# Fitting a minibinder to a Smittium CoA-binding domain

The surface covered by the binder was a patch of loops bordered by two helices on the CoA-binding domain-containing protein from Smittium. Prolines, a tyrosine and other hydrophobic side chains offered places to pack, with charged residues scattered among them.

Target sequence: MSNPSQVAFLSRKVFGVAGASVDVSKYGNRVLKFYKSHNRNVIPINPKEKTIEDLEVVKTVPELVEMANVKYHVEPSQIALSIVTPPRVSEQILHDAAKAGIKQVWMQPGSEPANWQELSLTLGLDSVGGGPCVLMT

The starting design was a minibinder of 67 residues that approached this surface with two helices.

Starting sequence: QNFPPPSSIKTEEELFEAVQEFPLYVLRTGSERARREFRRYDRAAHRQLRRIRRAAGEEGEGEEEDQ

Here is the predicted structure of the unmutated complex.
């Protein structure tokens, strides 16, 4: 039924969505709305937009950590990061997350770098990847 | 629901766009057949990503590229 990494991910207090989009037809918009509809604290990450789905947007993983702390009083270990980005971008996001103290990441289908399992192990991340989609939980 | 074979997709960004649409198809149909189709597609997509990376000289797996 439940994968331990998925359970750990979903039990976090604040959810970041890297690759969040204003475009309702895009997967990054659907993931963001999933968190909103389940009454979860969610912060969109997008380099261009100021607001997505009435949520204040941050540009980077460090800004996600800062907002999670200021707005929700949450430490990095209680942040979970959904990744909906091309694999090269996801690779950088994994490094940024590890550096920031985020432990729980979920790479949506298509976002995984080729070496995502080895990279996650090296970076000390508890990663979900290889097919599972958060929308199906 | 038009999902081109991953082997026909030559850029990382196009591959990402194609793969991420498949879960939406699975959600719309809600069938185990669609889930099996997705698993096959996703596996092929991972192989194609490796090919794209090797062609660009970016993927280091410690293996020789000899075919």
């Amino acid at each position: 039924m439940s994968n331990p990494s998925q359970v750990a991910f979903l039990s976090r207090k604040v959810f970041g969505v890297a690759g969040a989009s204003v475009d309702v037809s895009k997967y990054g918009n659907r993931v963001l709305k999933f968190y909103k509809s389940h009454n979860r604290n969610v912060i969109p990450i997008n380099p261009k937009e100021k607001t997505i789905e009435d949520l204040e947007v941050v540009k980077t993983v460090p800004e996600l950590v800062e907002m999670a702390n200021v707005k929700y009083h949450v430490e990095p270990s209680q942040i979970a990061l959904s990744i909906v980005t091309p694999p090269r971008v996801s690779e950088q996001i994994l490094h940024d997350a590890a550096k920031a103290g985020i432990k729980q990441v979920w790479m949506q289908p298509g976002s995984e770098p080729a070496n995502w399992q080895e990279l996650s192990l090296t970076l000390g991340l508890d990663s979900v990847g290889g097919g599972p989609c958060v929308l199906m939980t | 629901q038009n999902f081109p074979p991953p082997s026909s997709i030559k850029t990382e960004e196009e591959l990402f766009e194609a793969v991420q649409e498949f879960p939406l198809y699975v959600l719309r149909t809600g069938s185990e057949r669609a889930r099996r189709e997705f698993r096959r597609y996703d596996r092929a997509a991972h192989r194609q990503l490796r090919r794209i990376r090797r062609a660009a000289g970016e993927e280091g797996e410690g293996e020789e590229e000899d075919q």

Binder helix 1 ran from target P87 and R88, past P109 and Y27, to L135 and M136, while helix 2 lay near target residues 109 to 114. All structures and binding outcomes here were computed, and none was measured. Each variant was made from, and compared with, the best design so far, called the template.

## Across both binder helices

The first variant combined E to D at position 17, D to P at 42, R to K at 53 and E to D at 58. Predicted binding was greatly reduced. No reliable bound structure emerged. Proline may have disrupted helix 2, and the other mutations all altered residues that had formed salt bridges, but their effects could not be separated.

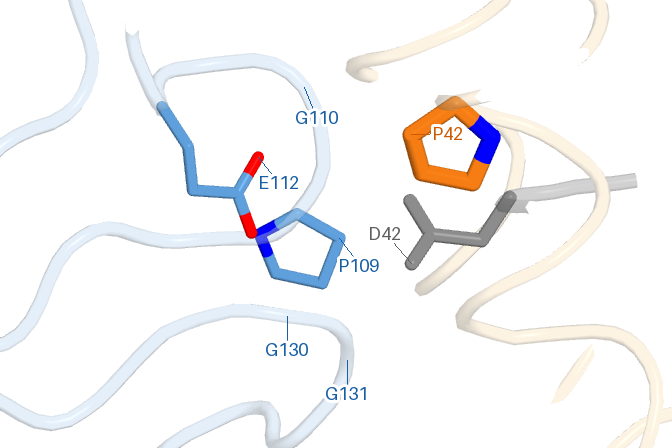
D to P at position 42, with the old side chain gray, the new one orange, and target P109, G110, E112, G130 and G131 blue. In every panel, a dashed line is a polar contact in that particular model; a bond that most other predictions lack is treated as absent in the text.

The next carried E to N at position 12, V to I at 19, V to R at 26 and L to F at 49. Together they greatly weakened the modelled interaction. All four original residues had packed against the target, but the variant could not be placed with confidence, and no single mutation could be blamed.

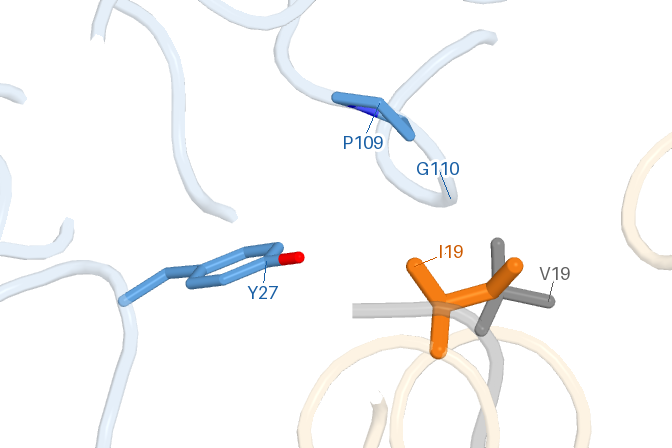
V to I at position 19, near target Y27, P109 and G110.

For Q to N at position 20, E to A at 32, R to Q at 39 and D to N at 42, the verdict was improved predicted binding, and this variant became the template. Binder N20 still lay against target Y27 and added a hydrogen bond to the backbone of P109. Binder D42 had sat near the like-charged target E112, whereas neutral N42 hydrogen-bonded to the backbone of target G130. Positions 32 and 39 made no lasting contact. Relief of repulsion plausibly helped, although no mutation was tested alone.

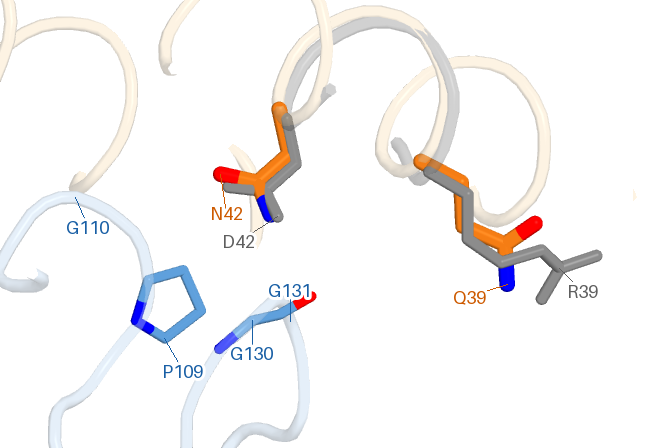
D to N at position 42 and R to Q at 39, with target P109, G110, G130 and G131.

## Against the target's prolines

With L to F at position 49, in helix 2, predicted affinity rose, and the mutation was kept. Leucine had touched target P87, P113 and A114; phenylalanine lay against P87 and G110. Elsewhere, binder E12 gained target P86 but lost a salt bridge to R88, binder P23 left target Y27, and binder R50 lost a hydrogen bond to target A114. A longer hydrophobic side chain may have fitted better, though these mixed changes gave no clear explanation.

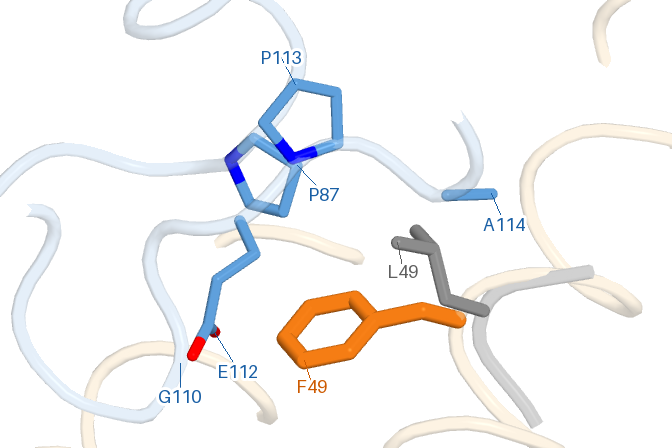
L to F at position 49, among target P87, G110, E112, P113 and A114.

Within helix 1, P to L at position 23 increased computed affinity and joined the template. Leucine retained proline's contacts with target P109 and C133 and also reached Y27, although binder F16 lost touch with target G110. The gain may have come from the longer reach or from removing proline, which cannot donate a helical backbone hydrogen bond.

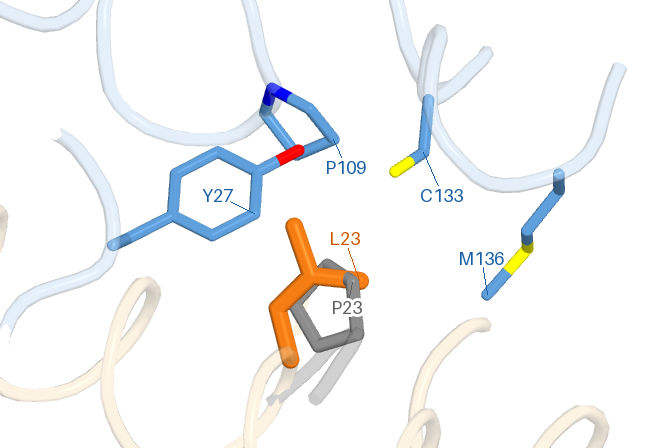
P to L at position 23, beside target Y27, P109, C133 and M136.

Predicted binding after F to M at position 49 was about the same, so F49 stayed. Methionine held target P87 but not G110, which binder F16 regained, and binder E12 lost its contacts with target R88. An aromatic ring was apparently not essential here.

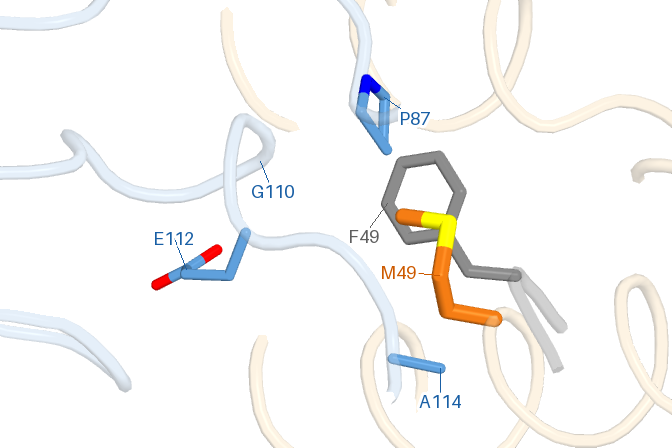
F to M at position 49, with target P87, G110, E112 and A114.

## Around target residues 84 to 91

Changing R to L at position 53, in helix 2, left the modelled strength of the interaction much as it was, and the template stood. A salt bridge to target E91 gave way to a glancing contact with A114, while binder H46 gained a hydrogen bond to target E112. Perhaps the bridge contributed little, or the new bond compensated.

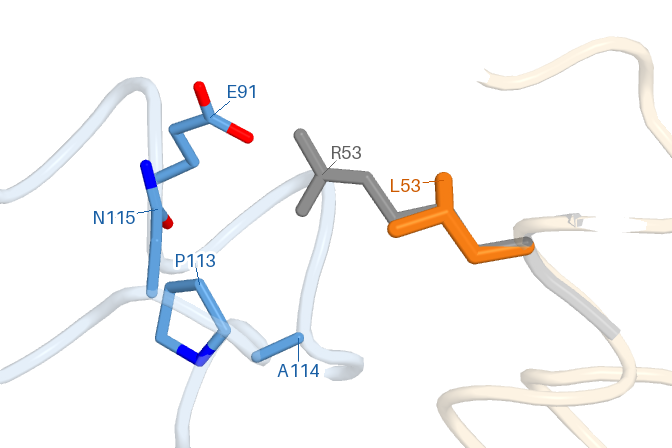
R to L at position 53, near target E91, P113, A114 and N115.

The verdict on E to L at position 12, in helix 1, was sharply reduced predicted binding. Glutamate had rested against target P86, P87 and R88 and hydrogen-bonded to the R88 backbone; with leucine, no dependable complex was obtained. An exposed backbone amide beside an arginine probably favored a carboxylate over a nonpolar group.

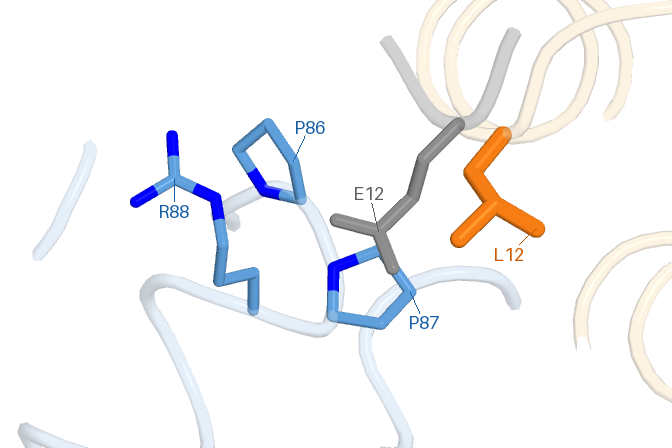
E to L at position 12, beside target P86, P87 and R88.

For F to Q at position 16, one turn along, predicted affinity fell steeply. Phenylalanine had covered target V84, T85 and P86. Glutamine still touched the latter two and formed hydrogen bonds to target S111 and the V84 backbone, while binder R53 pressed against the like-charged target R88. The new bonds probably could not repay the loss of hydrophobic burial and the cost of stripping water from an amide.

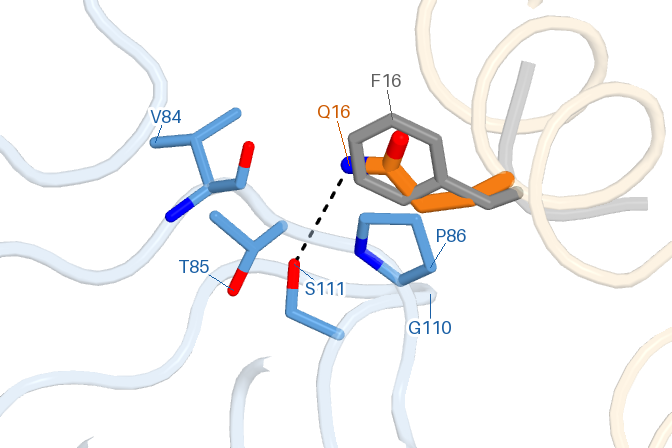
F to Q at position 16, among target V84, T85, P86, G110 and S111.

## The ends of helix 1 and the binder's tail

Combining E to R at position 12, F to D at 16, L to M at 27 and E to L at 58 greatly decreased computed affinity. The binder's placement became uncertain. Both glutamates had contacted target R88, F16 had covered an uncharged patch, and L27 had met target L135 and M136. The charge changes were plausible culprits, but none was isolated.

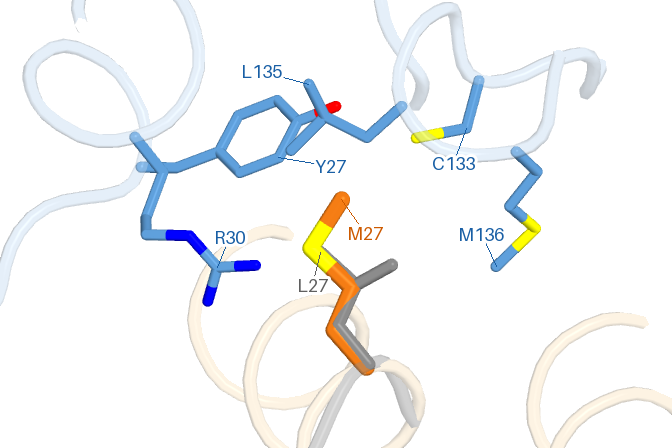
L to M at position 27, with the variant overlaid on the template's pose near target Y27, R30, C133, L135 and M136.

Predicted binding after G to E at position 62 was essentially unchanged, and glycine was retained. Neither residue made a persistent target contact from this tail position, which probably explained the indifference.

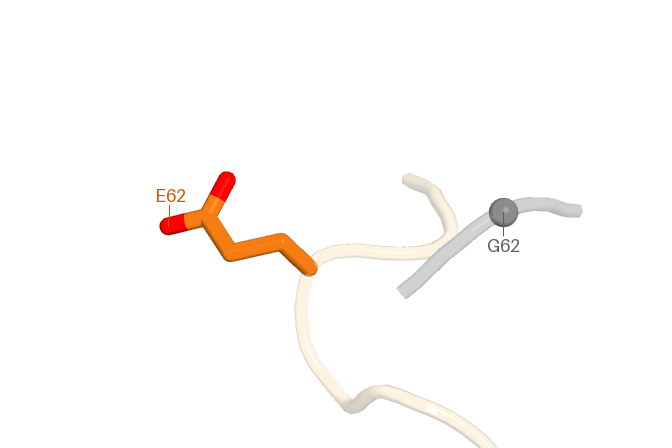
G to E at position 62, with the old binder overlaid on the new pose and no target residue close enough to draw.

Changing L to Y at position 24, in helix 1, weakened the modelled interaction and was not carried forward. Leucine had nestled against target K26, Y27 and R30. Tyrosine kept the last two but lost K26. Neither a new backbone hydrogen bond to target Y27 nor renewed contact between binder F16 and target G110 made up the difference, suggesting that the bulkier ring fitted less well.

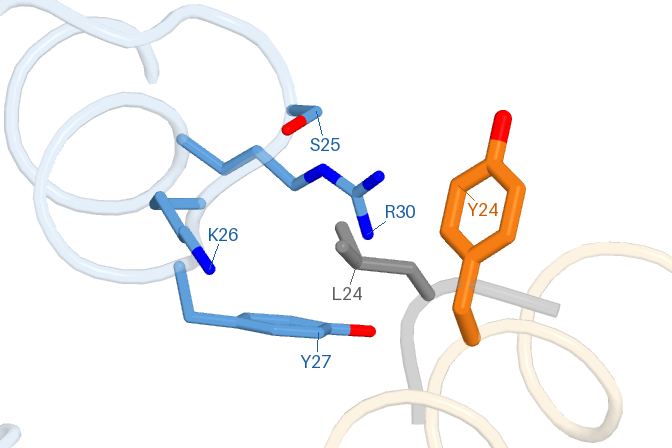
L to Y at position 24, beside target S25, K26, Y27 and R30.

## Along the binding face of helix 1

The verdict on E to D at position 12 was little change in predicted binding, so E12 remained. Aspartate touched only target P87, giving up P86, R88 and the backbone hydrogen bond. Set beside the leucine result, this suggested that negative charge mattered more than those particular contacts.

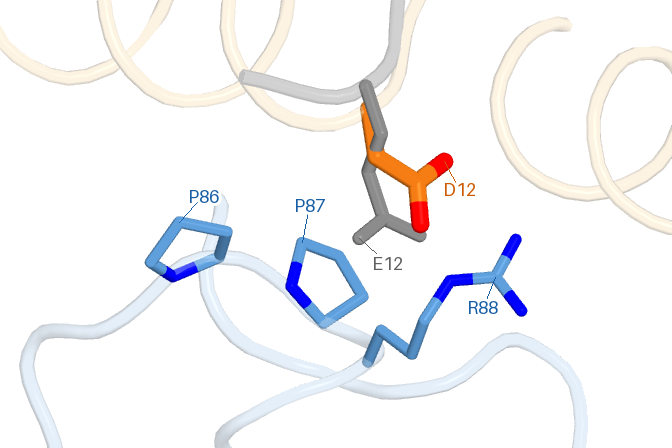
E to D at position 12, near target P86, P87 and R88.

For the variant with E to T at position 12, V to L at 19, L to Y at 23 and N to A at 42, expected affinity fell far below the template's. There was no trustworthy complex to inspect. Losing the acid near target R88, or crowding target P109 with larger residues at 19 and 23, might have contributed; binder N42 had only grazed the target.

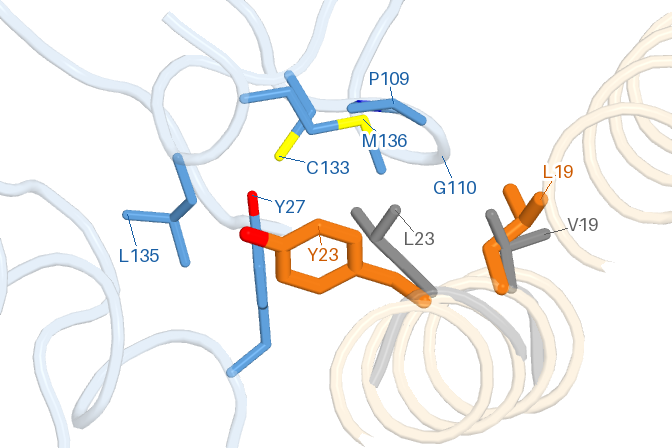
L to Y at position 23 and V to L at 19, overlaid on the template's pose with target Y27, P109, G110, C133, L135 and M136.

Within the binder, L to E at position 23 did not appreciably alter computed affinity, and leucine stayed. Glutamate touched the same target residues, Y27, P109 and C133, presumably through its methylene groups. Reach or helix geometry therefore seemed a better explanation than hydrophobicity for leucine's earlier advantage over proline.

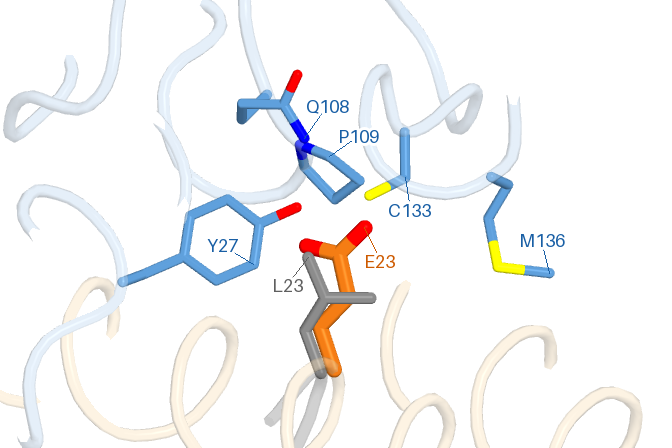
L to E at position 23, among target Y27, Q108, P109, C133 and M136.

Predicted binding after V to I at position 19 alone stayed level, leaving the template in place. Both residues lay against target P109 and G110, though binder R53 now approached the like-charged target R88. The extra carbon seemed tolerated, so it was unlikely by itself to explain the second variant's decline.

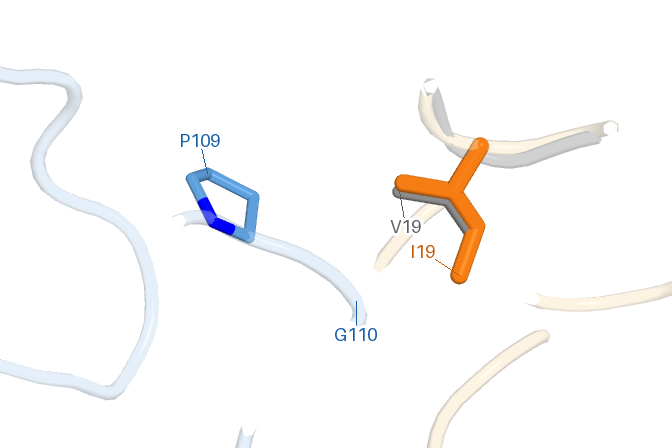
V to I at position 19, against target P109 and G110.

## The whole interface

The best design was the fifth variant, with far better predicted binding than the start. It carried Q to N at position 20, P to L at 23, E to A at 32, R to Q at 39, D to N at 42 and L to F at 49.

Final sequence: QNFPPPSSIKTEEELFEAVNEFLLYVLRTGSARARREFQRYNRAAHRQFRRIRRAAGEEGEGEEEDQ

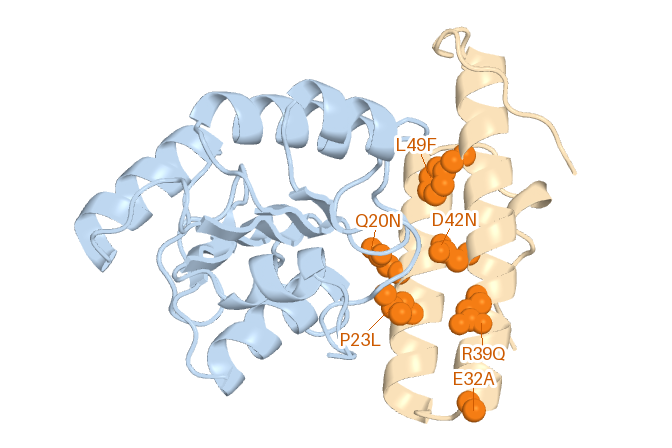
The final complex, with the target pale blue, the binder pale orange and side chains that differ from the start as orange spheres.

On helix 1, the predictions favored an acidic residue at position 12, beside target P87 and R88, and phenylalanine at 16, over target V84 to P86. They accepted valine or isoleucine at 19, preferred leucine or glutamate to proline at 23, and favored leucine at 24. Binder N20 met target Y27, binder V26 and L27 covered target M136, and binder E17 and E58 paired with target K26 and R88, although none of these was tested singly.

On helix 2, they favored a long hydrophobic residue, phenylalanine or methionine, at position 49, and possibly a neutral amide at 42, while the salt bridge from 53 appeared dispensable. The clearest predicted penalties to avoid came from leucine at 12, glutamine at 16 and, less severely, tyrosine at 24.